# Recognizing a strand edge on a phage tail assembly chaperone-like protein

An exposed β-strand offers hydrogen bonds that water already satisfies. A binder must replace that water while accommodating the mixture of greasy, polar and charged side chains nearby. This is the problem posed by a phage tail assembly chaperone-like domain-containing protein from Phaeobacter, approached here with a 70-residue minibinder. Every structure and outcome below comes from computational prediction, and no binding was measured.

Target sequence: MSENRHKKPKRFAIYCKDTGEIRQITVCPAEAIGGQLEPGEKTLALDLAGEAELTSLRDLSRVRVHQGQLVPFTPPLDLHAEMVAIRQRRNKLLAASDFTQMPDVPIDLKVWGSRRAYRRAWRKYRKALRDLTATITDVGNVTWPQPPEKGQ

Starting binder: MELFFDMFPDGSVRVTIFSDDVSPEEYRNRKGGLELEIPPEAFDEDATLEEIIEIVDEAVEEFLKERAAQ

Co-folded model of the target and the binder:
């Protein structure tokens, strides 16, 4: 690696000319960046200020290029994709709590007091999960049911 | 040796490794290099660009060691 440092590559954002959406950050010599472009794309050579705005690869969705500069961008909510993600998380939480519904589940009665109290608490939690999609009023700010504090 | 990297929004990195023997035309058109993909799990969620470059350099060294051992 040290033998390969005598050429310092530059850093580029490749973005859509019409929307400013960044497809990728490319680190390469300037003569090679042109071959990476797709139709309707441009490049922006990044300076130190532009690099500070890109603290991680996930920041690409929160910036756009406008008039040759990186500007902040808040992506619009995709309601369908958000509902899919919510249902997937709900199903995962239901599956993780399936064991609490088995007839012979071991229960720490010192903590729970009775098997009935244990089953009531976990069924309430699981019912709240099953009903979640019917009670959502703001897909971007979901209040997730919490599992019983006494635990398993 | 020269390294080109492409950093994608899903957090993955594609590295293209060029030897000194690659022609200028192949170099400019990104042809003739070895490719290595680094999955997003290799990086912390808050990794800086410089931290990403360090991880890429290490992955390339390990990749080339494995290749030379074959």
């Amino acid at each position: 690696m040290s033998e390969n440092r005598h050429k310092k590559p530059k850093r580029f954002a490749i973005y859509c000319k019409d929307t400013g959406e960044i497809r990728q950050i490319t680190v390469c010599p300037a003569e090679a960046i042109g071959g990476q472009l797709e139709p309707g794309e441009k490049t922006l050579a990044l300076d130190l200020a532009g690099e500070a705005e890109l603290t991680s690869l996930r920041d690409l969705s929160r910036v756009r290029v406008h008039q040759g500069q990186l500007v902040p961008f808040t992506p619009p909510l995709d309601l369908h994709a958000e509902m899919v993600a919510i249902r997937q998380r709900r199903n995962k939480l239901l599956a993780a709590s399936d064991f609490t519904q088995m007839p012979d589940v071991p229960i720490d009665l010192k903590v729970w007091g009775s098997r009935r109290a244990y089953r009531r608490a976990w069924r309430k939690y699981r019912k709240a999960l099953r009903d979640l999609t019917a009670t959502i009023t703001d897909v971007g700010n979901v209040t997730w049911p919490q599992p019983p504090e006494k635990g398993q | 040796m020269e390294l080109f990297f492409d950093m994608f929004p899903d957090g993955s990195v594609r590295v293209t490794i060029f030897s000194d023997d690659v022609s200028p035309e192949e170099y400019r058109n990104r042809k003739g290099g070895l490719e290595l993909e680094i999955p997003p799990e290799a990086f912390d969620e808050d990794a800086t660009l410089e931290e990403i470059i360090e991880i890429v350099d290490e992955a390339v060294e390990e990749f080339l060691k494995e290749r030379a051992a074959q």

At the outset, the binder's first strand pairs with the target backbone at Ile25 and Val27, while its second helix lies against target Arg11 and Leu57. Each trial mutates the incumbent, the best binder so far.

## The loop after the strand and the second helix

In trial 1, the proline 9 to lysine variant is predicted to perform better against the target than the starting design. The proline, in the loop after the first strand, rests on target Arg23 and Leu60. Lysine keeps the Leu60 contact, forms a salt bridge with target Glu21 and hydrogen-bonds to the backbone of target Ile22. Its long hydrocarbon stem and charged tip plausibly suit this mixed surface. Binder Leu49 also gains a backbone hydrogen bond to target Thr55. Lys9 is carried forward.

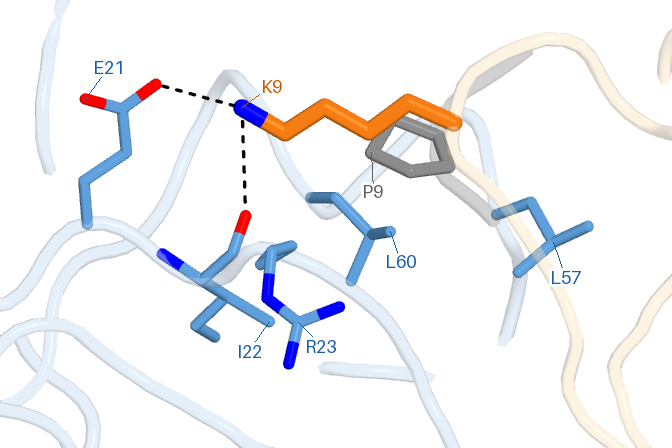
Proline 9 to lysine near target Glu21, Ile22, Arg23 and Leu60, with the old side chain gray, the new one orange and target residues blue. Throughout, dashed lines are the polar contacts of just the one model drawn; the text counts only contacts that most of the models share.

Trial 2 combines lysine 9 to phenylalanine with aspartate 46 to glutamate, which probably lowers affinity sharply, according to the model. No reliable bound arrangement emerges. Phenylalanine cannot reproduce the lysine's polar bonds, whereas the loop residue Asp46 has no lasting contact to lose. Suspicion falls on position 9, although the mutations are not separated.

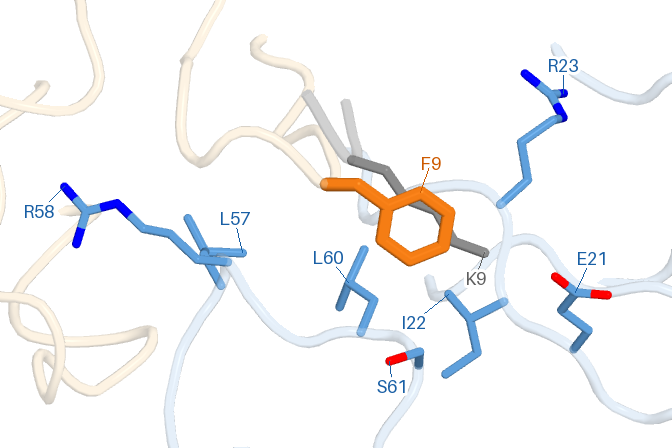
Lysine 9 to phenylalanine near target Glu21, Ile22, Arg23 and Leu60.

Under leucine 49 to isoleucine, in trial 3, predicted binding is better. Both residues, on the second helix, make the backbone hydrogen bond to target Thr55 and lie against target Thr55, Ser56 and Leu57. Branching nearer the backbone may improve the fit, but the unchanged contacts do not explain the gain. Ile49 joins the incumbent.

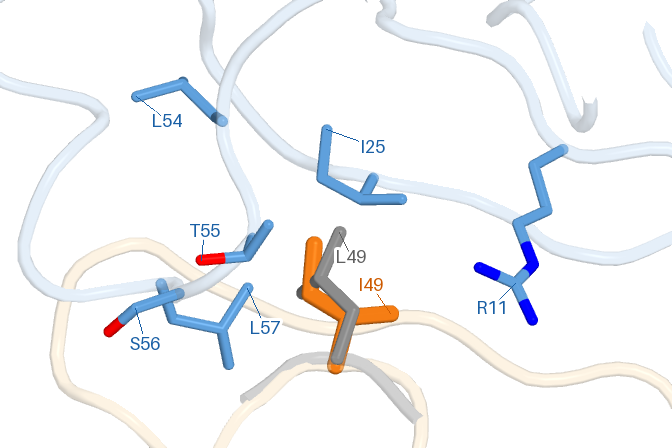
Leucine 49 to isoleucine beside target Ile25, Leu54, Thr55, Ser56 and Leu57.

## Along the paired strand

In trial 4, with glutamate 2 to tyrosine and phenylalanine 8 to tyrosine, the complex is expected to form more readily. Glu2 has no persistent partner, while Tyr2 reaches target Lys7. At the strand's other end, Tyr8 leans on target Gln24 as the phenylalanine does. Binder Tyr27 also gains a hydrogen bond to target Glu31, and Ile49 meets target Leu48. Added aromatic surface may help, but neither tyrosine can be credited alone. Both are kept.

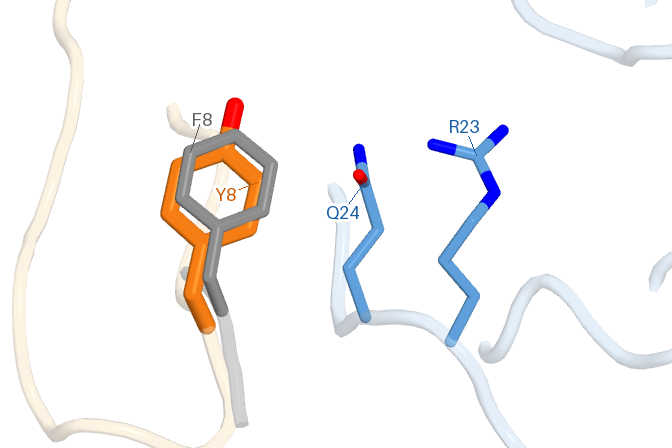
Phenylalanine 8 to tyrosine beside target Arg23 and Gln24.

Trial 5 introduces phenylalanine 5 to isoleucine, aspartate 6 to asparagine and valine 60 to glycine, making a better predicted binder than the incumbent. Ile5 retains the backbone pairing and packing with target Val27, and Asn6 retains hydrogen bonds to target Gln24 and Thr26. Position 60, on the second helix, has no steady contact either way. Binder Phe4 gains target Thr26 and Gln36, while binder Tyr27 loses target Glu31. Isoleucine's preference for strands may contribute, though its effect is not isolated. All three mutations are carried forward.

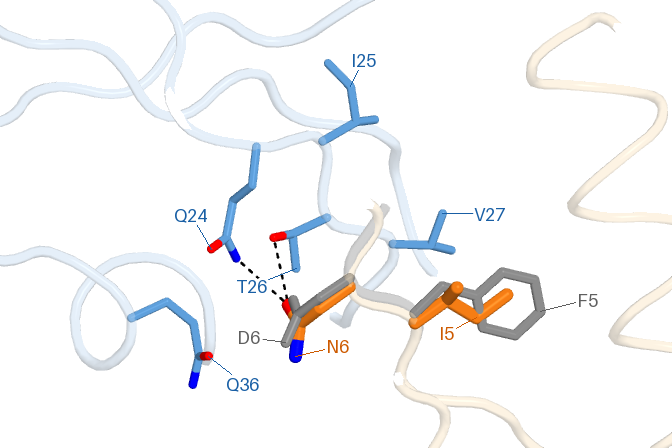
Aspartate 6 to asparagine and phenylalanine 5 to isoleucine beside target Gln24, Ile25, Thr26 and Val27.

In trial 6, the leucine 3 to phenylalanine variant performs worse than the incumbent in the prediction. Either side chain only grazes target Val27. Binder Arg30 gains a hydrogen bond to target Gln36, but binder Phe4 loses target Thr26 and binder Val22 loses target His6. The ring may therefore act indirectly, by disturbing how the binder sits.

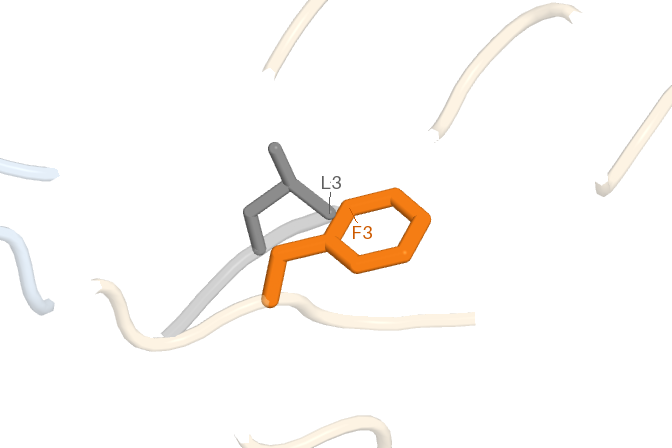
Leucine 3 to phenylalanine, with no target residue near enough to be drawn.

In trial 7, the model indicates that methionine 7 to aspartate probably lowers affinity greatly. Met7 pairs with the backbone of target Ile25 and lays its side chain against target Ile25 and Leu57. With aspartate, the model cannot place the binder with confidence. A short carboxylate would be costly to strip of water among these hydrocarbon groups.

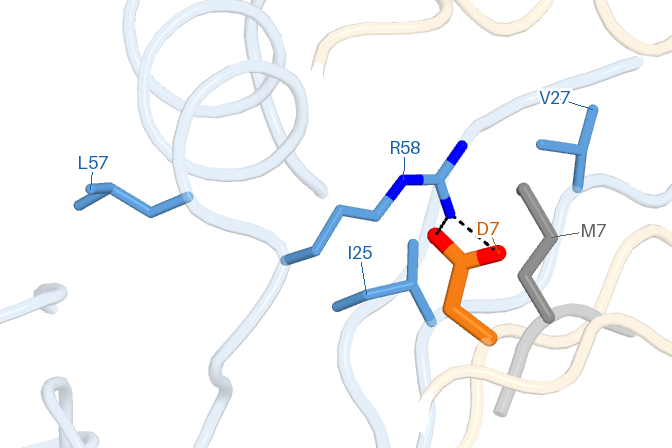
Methionine 7 to aspartate near target Ile25, Val27 and Leu57.

Under methionine 7 to glutamine, valine 22 to serine and glutamate 50 to serine, in trial 8, computed binding is far worse. The binder shifts. Gln7 keeps its contacts with target Ile25 but trades packing on target Leu57 for a hydrogen bond to its backbone. In a binder loop, Ser22 bonds to target Arg5 where Val22 engages target His6. On the second helix, Ser50 hydrogen-bonds to target Glu51, and the salt bridge to target Arg11 is gone. The result fits a preference for a nonpolar position 7, but any of the three could contribute.

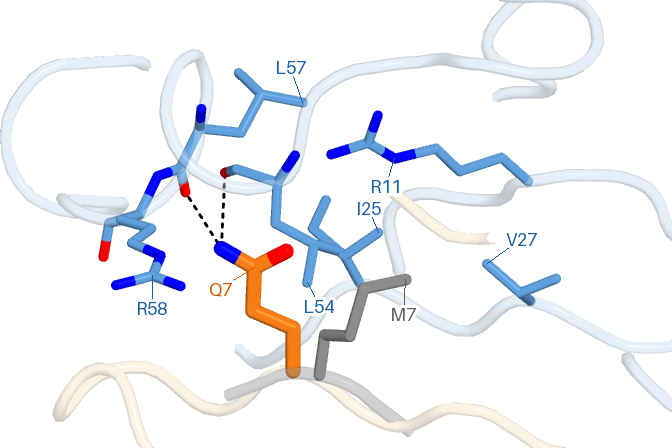
Methionine 7 to glutamine near target Ile25, Val27, Leu54 and Leu57.

## The contacts flanking the strand

If the binder undergoes valine 22 to threonine and isoleucine 49 to methionine, as in trial 9, the complex is predicted to form less readily. Thr22 lets go of target His6, as do binder Pro24 and Tyr27. Met49 keeps the backbone bond to target Thr55 and most of the isoleucine's packing, but misses target Leu48. Either loss could account for the decline.

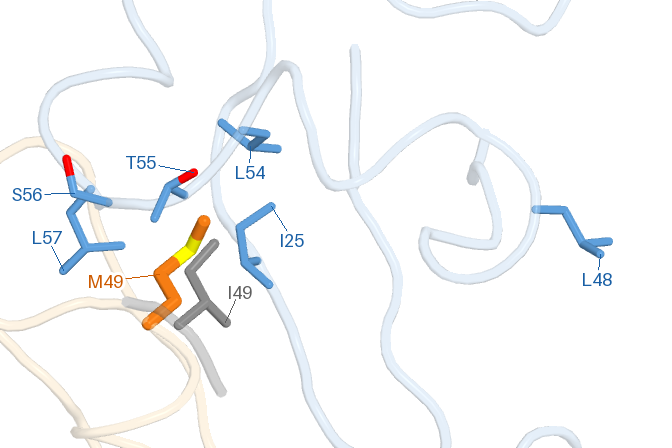
Isoleucine 49 to methionine among target Ile25, Leu48, Leu54, Thr55, Ser56 and Leu57.

Relative to the incumbent, lysine 9 to serine in trial 10 makes a poorer predicted binder. Serine still touches target Leu60 but forfeits the salt bridge to target Glu21. Removing a positive charge near target Arg64 apparently does not compensate. Like proline and phenylalanine, serine offers Glu21 no opposite charge, which supports a role for the ion pair.

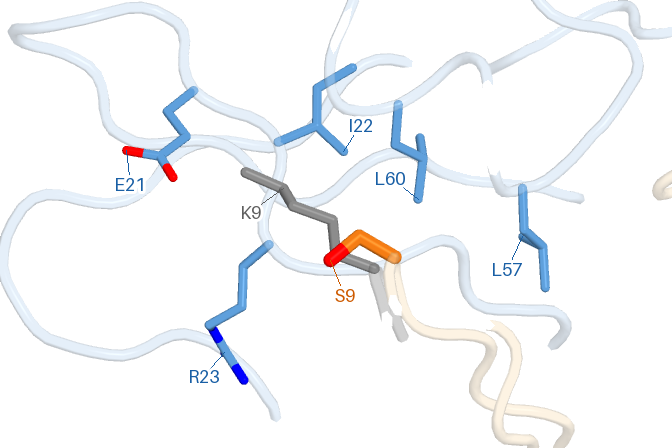
Lysine 9 to serine near target Glu21, Ile22 and Leu60.

In trial 11, a variant with isoleucine 5 to phenylalanine, serine 23 to isoleucine and glutamate 50 to isoleucine is predicted to perform far worse than the incumbent. No dependable complex is found. Earlier incumbents accommodate Phe5 against target Val27, and the loop residue Ser23 only brushes target His6. Loss of the Glu50 salt bridge to target Arg11 is thus a reasonable suspect, shared with trial 8 but never tested alone.

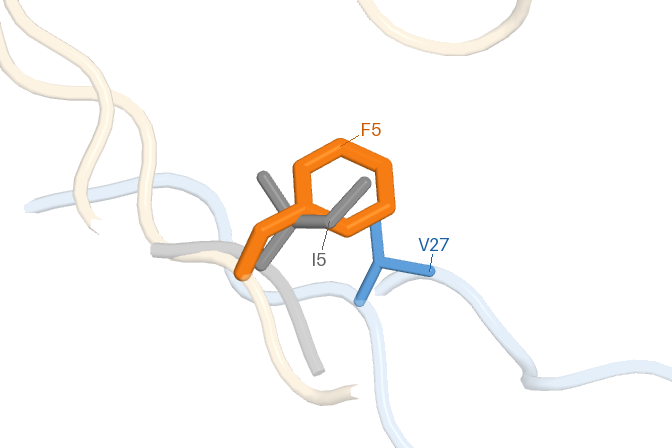
Isoleucine 5 to phenylalanine beside target Val27.

Trial 12 pairs phenylalanine 4 to serine with valine 22 to tryptophan, which by the model's estimate probably lowers affinity. The Phe4 ring spans target Thr26, Cys28, Ala32 and Gln36, whereas serine only hydrogen-bonds to Gln36. Trp22 still bonds to and covers target His6, and also reaches target Lys7. Uncovering the patch beneath Phe4 seems the likelier cost, although the tryptophan may share the blame.

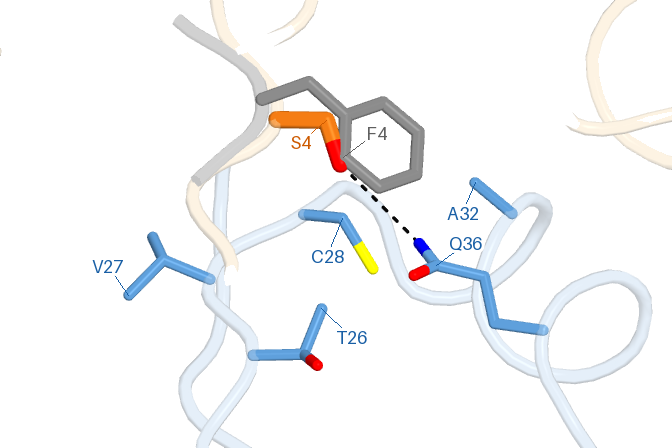
Phenylalanine 4 to serine near target Thr26, Cys28, Ala32 and Gln36.

## The first helix and the rim

Under tyrosine 27 to valine, in trial 13, modelled binding is worse. From the first helix, the tyrosine lies against target His6 and Pro29, both rings that suit an aromatic partner. Valine makes no lasting contact, probably for lack of reach, and binder Tyr2 and Phe4 also lose some packing.

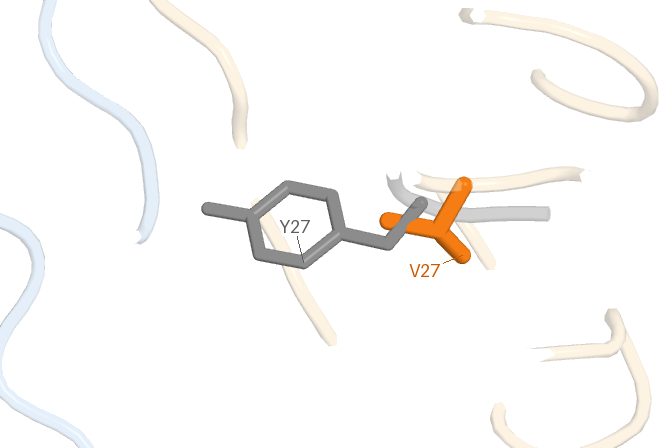
Tyrosine 27 to valine, with the old binder overlaid on the new pose and no target residue near enough to be drawn.

In trial 14, with asparagine 6 to serine, serine 23 to aspartate and arginine 28 to alanine, the complex is expected to form about as readily. Ser6 keeps the hydrogen bond to target Gln24 but drops the one to target Thr26. Asp23, like the serine, skims target His6, and Ala28 on the first helix largely gives up the arginine's packing on target Glu31. These interactions appear dispensable, unless opposing effects cancel. The incumbent stays.

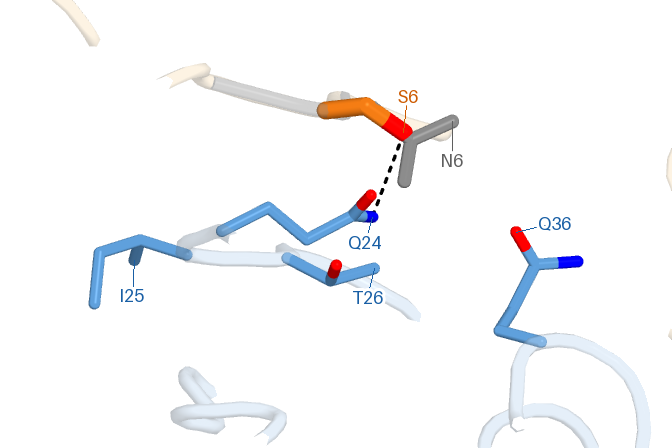
Asparagine 6 to serine beside target Gln24 and Thr26.

Trial 15, tyrosine 27 to isoleucine with glutamate 45 to tyrosine, yields a poorer predicted binder than the incumbent. Ile27 touches target Ala32 in place of His6 and Pro29. In the loop before the second helix, Tyr45 rests on target Arg58, replacing a backbone hydrogen bond to it. The outcome echoes that of valine at position 27, though Tyr45 may also contribute.

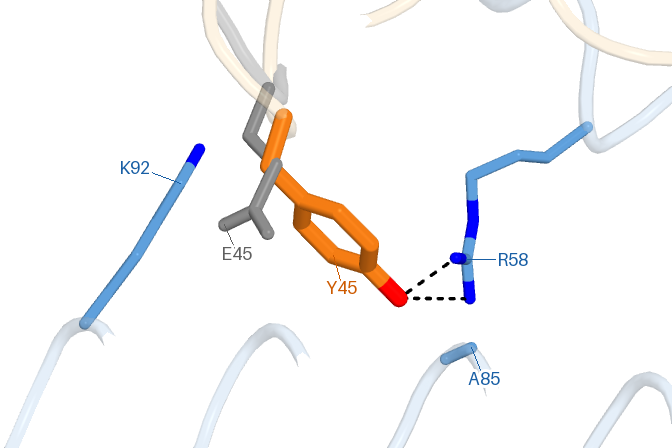
Glutamate 45 to tyrosine near target Arg58, with the old binder overlaid on the new pose.

In trial 16, the serine 23 to threonine variant is computed to perform on par with the incumbent, which is retained. The side chain goes from grazing target His6 to grazing target Lys7. Binder Val22 and Tyr27 lose His6 without evident penalty, which cautions against explaining earlier declines by that contact alone.

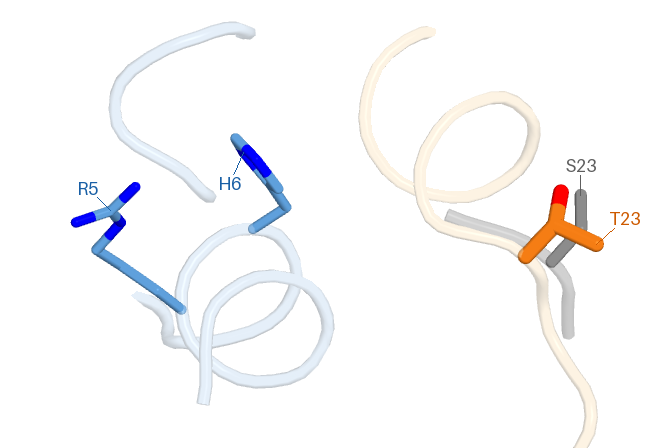
Serine 23 to threonine near target Arg5 and His6.

## The interface as a whole

The best design is that of trial 5, carrying Tyr2, Ile5, Asn6, Tyr8, Lys9, Ile49 and Gly60. It is predicted to bind far better than the start, with a confidently modelled interface.

Final binder: MYLFINMYKDGSVRVTIFSDDVSPEEYRNRKGGLELEIPPEAFDEDATIEEIIEIVDEAGEEFLKERAAQ

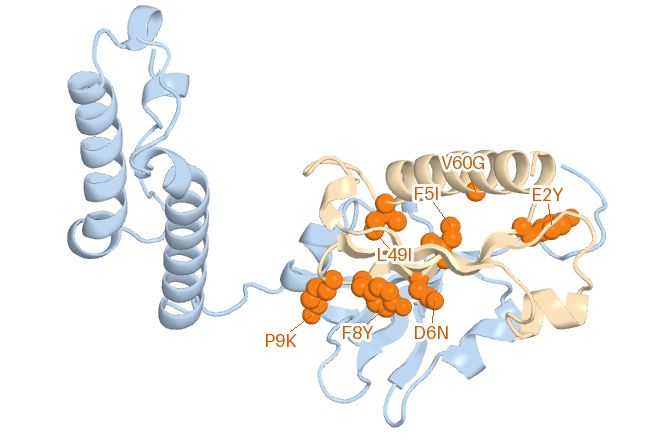
The whole final complex, with the target pale blue, the binder pale orange and side chains that differ from the start as orange spheres.

The predictions favor a strand paired through binder positions 5 and 7 with target Val27 and Ile25, with a nonpolar side chain such as methionine at 7. They favor lysine at 9 facing target Glu21, isoleucine at 49 beside target residues 54 to 57, and tyrosine at 27 against target Pro29. Evidence from combined mutations also supports phenylalanine at 4 and glutamate at 50 opposite target Arg11, while positions 6, 23 and 28 appear more forgiving. The changes to avoid, by these predictions, are a charged or polar group at 7, loss of the positive charge at 9, a branched aliphatic residue at 27 and phenylalanine at 3.